# Recognition of a Planctomycetota amino acid-binding protein by a minibinder

The target is an amino acid-binding protein from a Planctomycetota bacterium.

Target sequence: MIRKQLSFFLANKPGTWVRIGKAFKEGGVNILALTVSDTVDHAVVRLIVDDPQKALEILEERGLIVLEGEVLEIHLPNSPGKFLEIAEKCAAAGINIDYVYGSLPSQESREGTLYLHVSDLEKAQQVLS

Starting binder sequence: NFNISIEEFTLEFLKEVFKDEPHIIKKSKKYVEFEVKKEIKKYGSSVEEAFKKLAERLSKRQGELLMRKIKEKAAQ

Predicted starting complex, target first:
Amino acid sequence: MIRKQLSFFLANKPGTWVRIGKAFKEGGVNILALTVSDTVDHAVVRLIVDDPQKALEILEERGLIVLEGEVLEIHLPNSPGKFLEIAEKCAAAGINIDYVYGSLPSQESREGTLYLHVSDLEKAQQVLS
Amino acid sequence: NFNISIEEFTLEFLKEVFKDEPHIIKKSKKYVEFEVKKEIKKYGSSVEEAFKKLAERLSKRQGELLMRKIKEKAAQ
Repeated sequence: MIRKQLSFFLANKPGTWVRIGKAFKEGGVNILALTVSDTVDHAVVRLIVDDPQKALEILEERGLIVLEGEVLEIHLPNSPGKFLEIAEKCAAAGINIDYVYGSLPSQESREGTLYLHVSDLEKAQQVLS
Repeated sequence: NFNISIEEFTLEFLKEVFKDEPHIIKKSKKYVEFEVKKEIKKYGSSVEEAFKKLAERLSKRQGELLMRKIKEKAAQ
């Protein structure tokens, strides 16, 4: 499944996440997944949310430049070799995995969820389906 | 002809978006420049092409504004 991803810069300081969290709570936006790539002064934040348009509006109102992108959402069992199968299929198709994030399964969930940013999204969806 | 530095054009765009908010403009400038430079380095894009790609990733309002600024600069 293809998911919309939002990305933006945040100052790498205490309290910046509290302000974002309060705004999303008030707007009824739930964060489904995130990753943060650190730099010296700032962090690049990547979010998956339940309401991307509402999240975009909230972030822009706070003076952020927000970029939209697309990632592949994959559900996989928590067992050895399942991510390797994904990586092997991508490699065989000549698809680079630029980055991956997500979570492992909980006791209430049988599958973990991964979000892949890849060099060829449509081909990756075909190959991994 | 699109003859302008990444920094200068980024500022022109952000002043239109954030008007009279110099502290917000300063923070956002770094991110816009980071993304534009990344596009150029990764794909060999021209400065104009990189800003067009950025505009496709922005919200409708901000993307349309950026595209207008690109067209204005290219026509000079």

All structures and binding outcomes described here are computed predictions, not measurements.

## Design 1: E64D

With E64D, the binder is predicted to be a hit comparable to the baseline, the best design so far and here the starting sequence. Neither glutamate nor the shorter aspartate makes a steady target contact from this position in the binder's fourth helix, and the charge is unchanged. The edit is not kept.

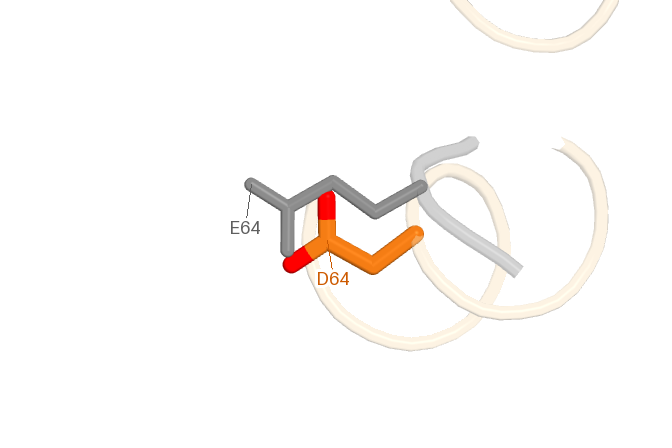
E64D, with no target residue near enough to draw; close-ups show the old side chain in gray, the new one in orange and target residues in blue. Dashes in these pictures mark polar contacts in a single prediction; only those that persist from model to model count as bonds in the text.

## Design 2: Y31F

Upon Y31F, the complex is predicted to form about as readily. Tyr31, in the binder's second helix, rests against the target's Ser7, Phe8, Phe9, Ile65 and Leu67, and hydrogen-bonds to the side chain and backbone of Ser7. Phenylalanine lacks the hydroxyl and loses these bonds but keeps the packing, suggesting that the ring does most of the work. The baseline retains Tyr31.

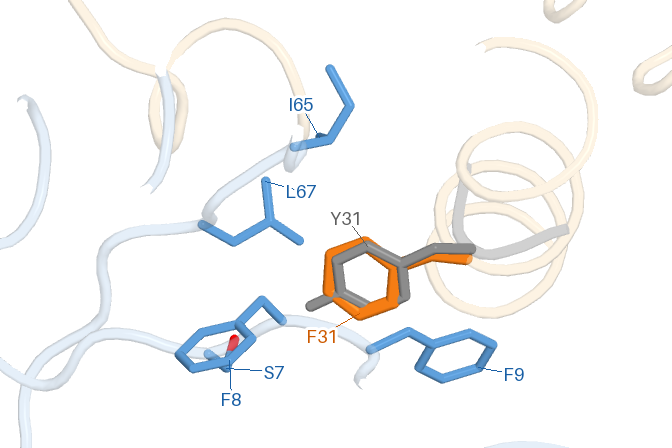
Y31F beside target Ser7, Phe8, Phe9, Ile65 and Leu67.

## Design 3: Y31H+E35D+L54W

The Y31H+E35D+L54W variant is predicted to engage the target far less strongly than the baseline. Histidine puts a smaller, more polar ring at binder position 31. Binder Glu35 and Leu54, from the second and third helices, both lie against target Leu67; one is shortened and the other greatly enlarged. No reliable bound arrangement emerges, so the effects cannot be separated, and the set is dropped.

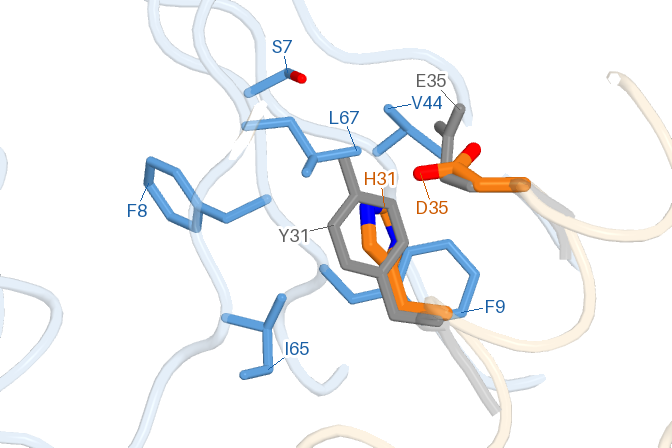
Y31H and E35D, laid onto the baseline's pose, near target Ser7, Phe9, Ile65 and Leu67.

## Design 4: K30G

The binder is changed by K30G, and predicted binding is impaired. Lys30, in the second helix, leans on target His42, whereas glycine only grazes target Phe9. Binder Tyr31 also loses its hydrogen bond to the target's Ser7 backbone, though design 2 suggests that this matters little. Lost packing or a more flexible helix may account for the cost in this setting. Lys30 stays.

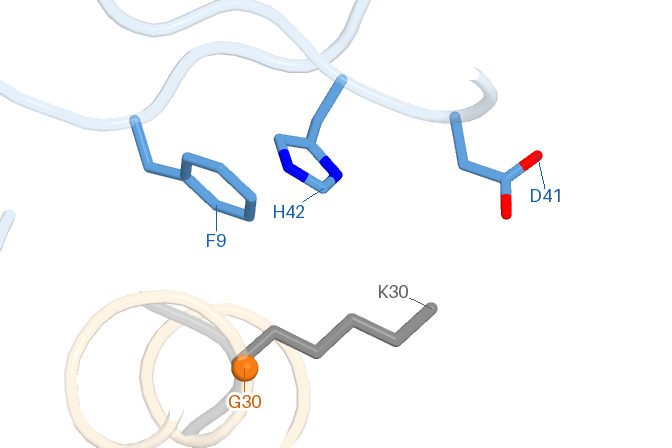
K30G near target Phe9, Asp41 and His42.

## Design 5: F13Q+I24V+Q62N

The F13Q+I24V+Q62N form is expected to grip the target far less tightly. Binder Ile24, in the second helix, meets target Gly63, and binder Gln62, in the fourth, meets target Glu60; both are shortened. Binder Phe13 has no steady target contact, but a polar replacement could disturb the binder's own packing. The complex cannot be modelled with confidence, and all three edits are discarded without a clear culprit.

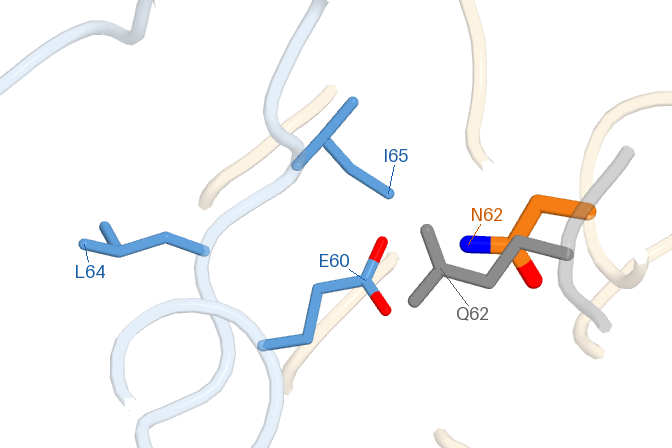
Q62N near target Glu60, Leu64 and Ile65.

## Design 6: E35P

If we introduce E35P, the prediction is much looser binding, with no dependable placement on the target. Binder Glu35 touches target Leu67 from within the second helix. Proline cannot donate a backbone hydrogen bond, so it probably distorts the helix that also presents the binder's Tyr31 and Phe34. The baseline stands.

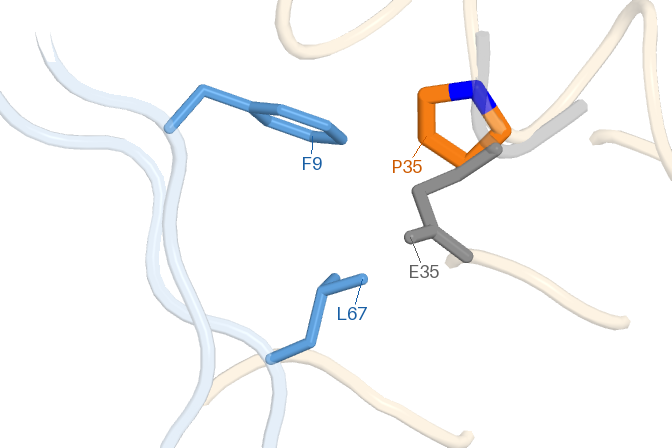
E35P beside target Phe9 and Leu67.

## Design 7: F18L+R57Q+S59I

With F18L+R57Q+S59I, the binder is predicted to be a far weaker hit. Phe18, in its first helix, covers target Gly63 and Ile65. Arg57, ending its third helix, lies against target Leu67 and pairs backbone to backbone with target Glu68. Its loop residue Ser59 touches target Leu56 and hydrogen-bonds to target Glu60, which an isoleucine side chain cannot do. The variant's position is too uncertain to apportion the loss, and it is set aside.

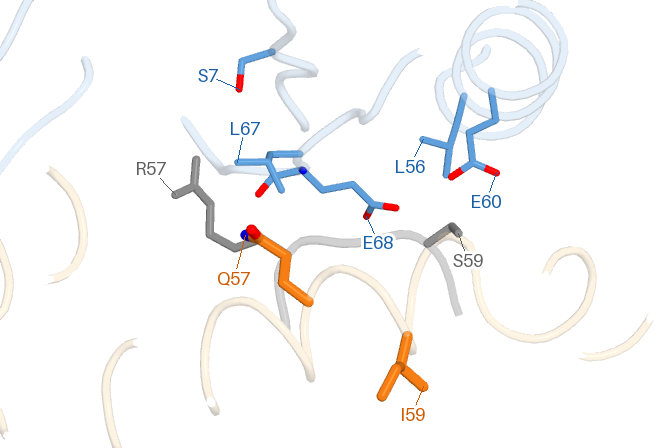
R57Q and S59I, laid onto the baseline's pose, near target Leu56, Glu60, Leu67 and Glu68.

## Design 8: K27A+Y31L+A75S

Upon K27A+Y31L+A75S, the complex is predicted to form far less readily, and no convincing structure is found. Binder Lys27 and Ala75, in the second and fourth helices, have no steady target contacts. Suspicion therefore falls on the loss of the binder's Tyr31 ring, although this design alone cannot establish that. None of the edits is kept.

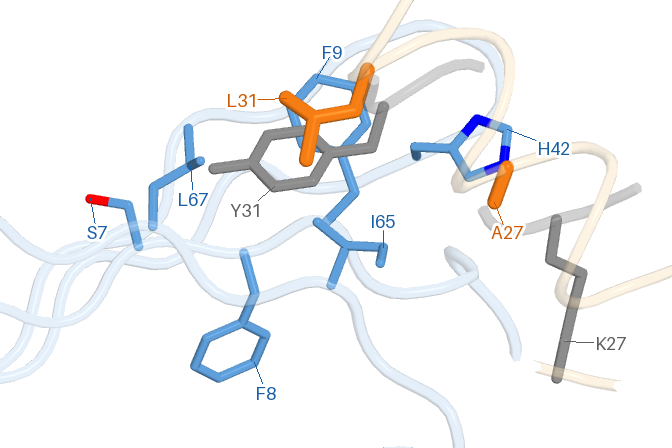
Y31L and K27A near target Ser7, Phe9, His42, Ile65 and Leu67.

## Design 9: Y31L

The Y31L variant is predicted to engage the target far less strongly than the baseline, again without a reliable pose. This edit is thus sufficient to explain design 8. Leucine is hydrophobic, but its branched side chain probably cannot span the target surface from Phe9 to Ile65 and Leu67 as a broad, flat ring does. Binder Tyr31 remains.

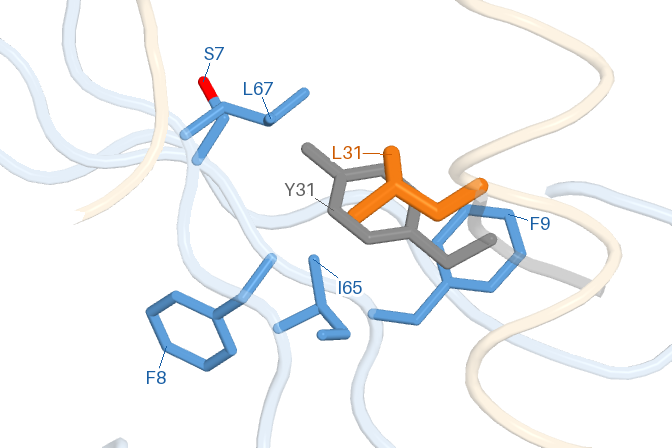
Y31L beside target Ser7, Phe8, Phe9, Ile65 and Leu67.

## Design 10: F13H

The binder is changed by F13H, and the computed result is impaired binding. Neither residue steadily touches the target from this first-helix position, so the contacts offer no explanation. Phenylalanine may support the binder's fold better than a polar residue does, which would also fit design 5. The edit is dropped.

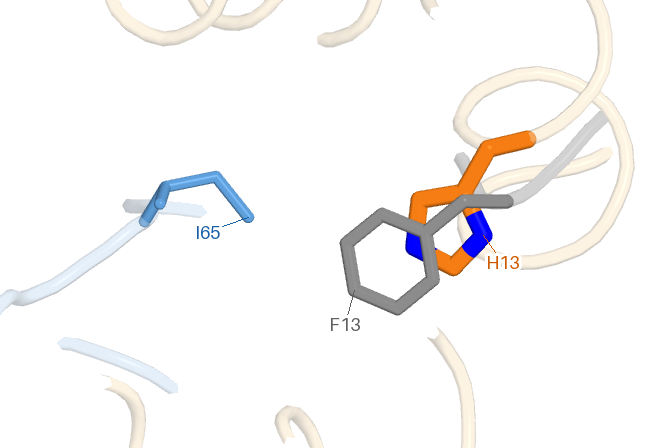
F13H with target Ile65 nearby.

## Design 11: Y31P+F34I+R61Y

The Y31P+F34I+R61Y form is expected to grip the target far less tightly, and its placement is unresolved. The edits remove the rings of binder Tyr31 and Phe34, both of which meet target Phe9, and put proline inside the second helix. Binder Arg61, in the fourth helix, only brushes target Glu60. The proline is a plausible cause but is not isolated. The baseline is unchanged.

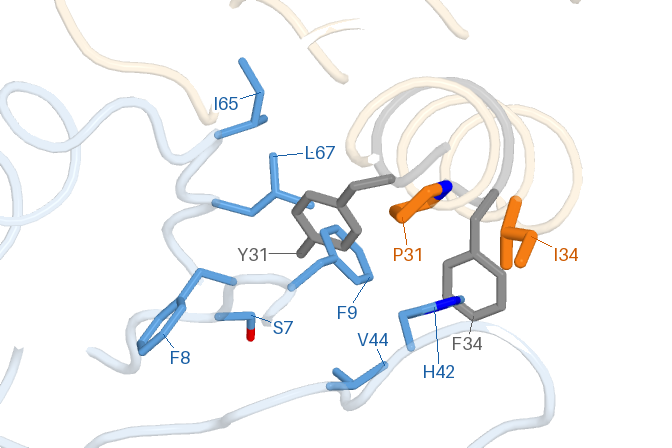
Y31P and F34I near target Ser7, Phe9, Val44, Ile65 and Leu67.

## Design 12: Y31H+V32I+L58P

If we introduce Y31H+V32I+L58P, we see much looser predicted binding and no trustworthy complex. Besides the histidine shared with design 3, the binder gains bulk at Val32, which touches target Ile65, and a backbone constraint at Leu58, a loop residue against target Leu67. Any of these could upset the hydrophobic fit, and none is carried forward.

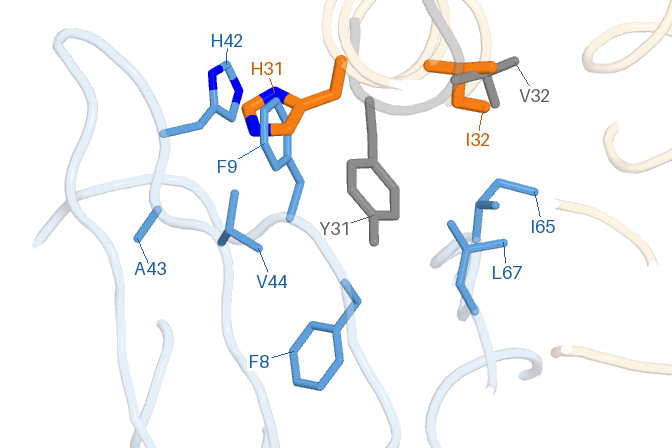
Y31H and V32I, laid onto the baseline's pose, near target Phe8, Phe9, Ile65 and Leu67.

## Design 13: V32F+R57F+S59Q

With V32F+R57F+S59Q, the binder is predicted to be a far weaker hit. Rings replace binder Val32 and Arg57, beside target Ile65 and Leu67 respectively, and a longer side chain replaces binder Ser59 next to target Glu60. Crowding is possible, but without a credible pose it remains conjecture. The baseline holds.

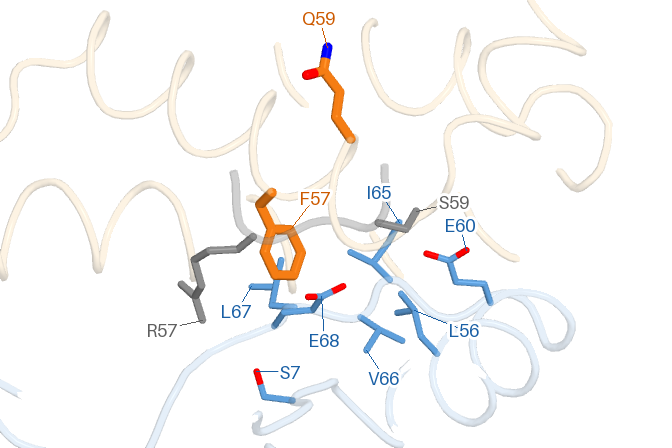
R57F and S59Q, laid onto the baseline's pose, near target Leu56, Glu60, Leu67 and Glu68.

## Design 14: F34L+R57D+S59D

Upon F34L+R57D+S59D, the complex is predicted to form far less readily. The binder loses its Phe34 ring against target Phe9, and gains carboxylates at positions that face target Glu68 and Glu60. Charge repulsion is a reasonable guess, although uncharged replacements at 57 and 59 also accompanied large losses. No pose is reliable enough to decide, and the edits are dropped.

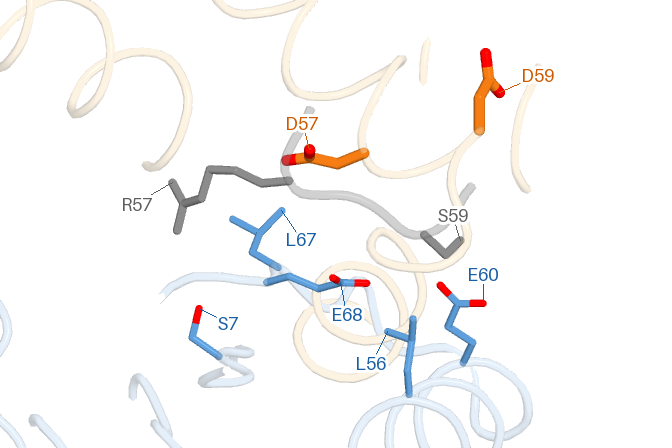
R57D and S59D, laid onto the baseline's pose, near target Leu56, Glu60, Leu67 and Glu68.

## Design 15: S28N+Y31F+K73V

The S28N+Y31F+K73V variant is predicted to engage the target far more strongly than the baseline. Ser28, in the binder's second helix, scarcely reaches target Gly63 and Ile65. The longer asparagine hydrogen-bonds to the backbone of both and nestles against target Leu64 and Ile65. Its amide, both donor and acceptor, suits a loop with accessible peptide groups.

Binder Phe31 preserves the ring packing, while position 73, in the fourth helix, makes no steady target contact as lysine or valine. Since Y31F alone was neutral, S28N is the likeliest contributor, but it is not tested separately. This design becomes the baseline, with all three edits.

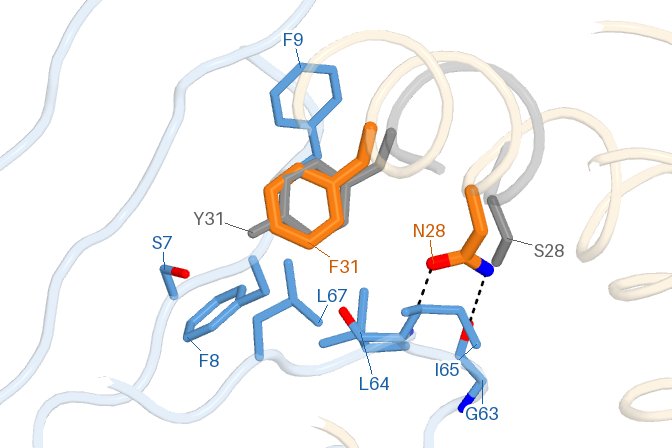
Y31F and S28N near target Ser7, Phe9, Gly63, Leu64, Ile65 and Leu67.

## Design 16: Q62R

The binder is changed by Q62R, and predicted binding is enhanced. In the current baseline, binder Gln62 only skims target Glu60 and Ile65. Arginine lies along Glu60, forms a salt bridge with it and hydrogen-bonds to the backbone of target Leu64. Its reach and positive charge appear well matched to this acidic spot beside the loop. The edit joins the baseline.

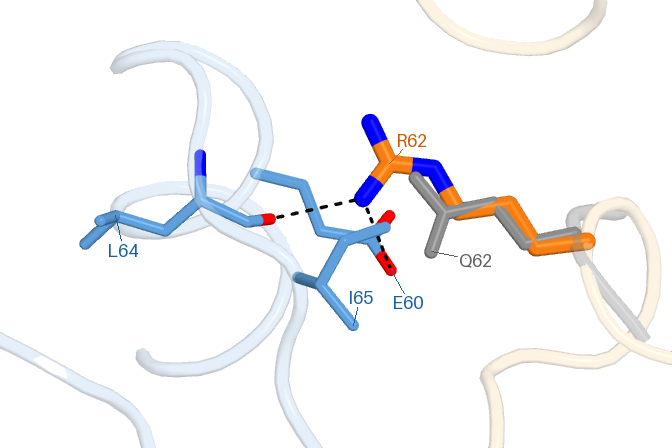
Q62R beside target Glu60, Leu64 and Ile65.

## Design 17: F31N

The F31N form is expected to grip the target less tightly. Of the surface covered by binder Phe31, asparagine retains only target Phe9. Binder Glu35 gains contact with Phe9, but binder Asn28 loses target Leu64, and binder Lys30 loses both Phe9 and the salt bridge it makes to target Asp41 in this baseline. The ring thus seems to help seat its neighbours too, and Phe31 stays.

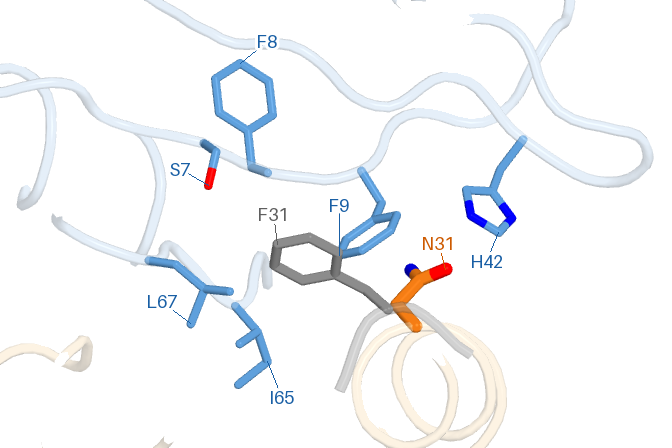
F31N near target Ser7, Phe8, Phe9, Ile65 and Leu67.

## Design 18: I24A+K30G+L58M

If we introduce I24A+K30G+L58M, predicted binding holds roughly steady. Binder Ala24 keeps only a faint touch on target Gly63. Binder Gly30 gives up the salt bridge to target Asp41 and most contact with target Phe9, while binder Met58 covers target Leu67 as leucine did.

Elsewhere, binder Lys27 now touches target Leu64 and hydrogen-bonds to the backbone of target Arg62, and the binder's own Arg62 reaches target Ile65. These gains may offset the losses, so the cost of K30G in design 4 may depend on context. The baseline is retained.

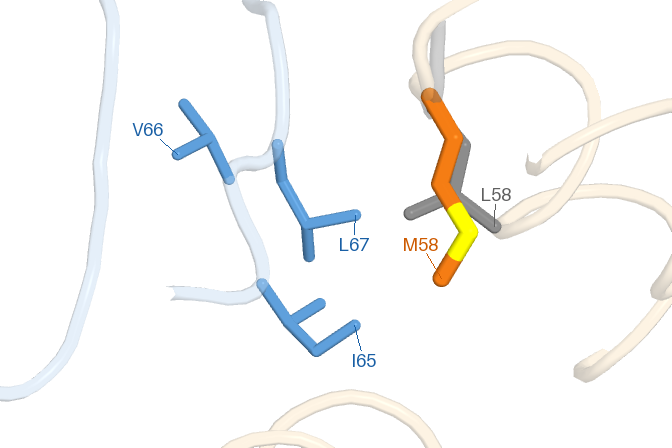
L58M beside target Ile65, Val66 and Leu67.

## The resulting binder and its target

The best design overall is design 16, carrying S28N+Y31F+Q62R+K73V. It is predicted to bind far better than the starting binder, and its interface is modelled with confidence.

Final binder sequence: NFNISIEEFTLEFLKEVFKDEPHIIKKNKKFVEFEVKKEIKKYGSSVEEAFKKLAERLSKRRGELLMRKIKEVAAQ

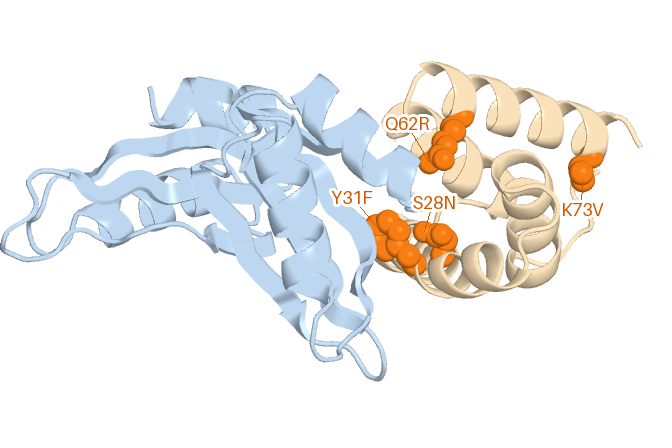
The whole final complex, with the target in pale blue, the binder in pale orange and side chains that differ from the start as orange spheres.

The predictions favor a binder that covers the target's hydrophobic Phe9, Ile65 and Leu67. Binder position 31 is central and prefers phenylalanine or tyrosine, with the hydroxyl dispensable. Around it, the binder's Leu14, Phe18 and Val32 meet Ile65, its Phe34 meets Phe9, and its Glu35, Leu54, Arg57 and Leu58 meet Leu67, though most of these are not tested singly.

At the rim, the predictions favor polar side chains that reach specific partners. Binder Asn28 bonds to the target backbone at Gly63 and Ile65, as part of the set with the largest predicted gain. Binder Arg62 pairs with target Glu60 and helps as a single edit. The final model also has binder Ser59 bonded to target Glu60, the backbone of binder Arg57 paired with target Glu68, and binder Lys30 and Lys42 bridged to target Asp41 and Asp98, respectively.

The predictions disfavor leucine or asparagine at binder position 31, proline at 35, histidine at 13 and, in the starting context, glycine at 30. Positions 57 and 59 are best left alone on this evidence, since every variant changing them fares far worse, although always with another edit present.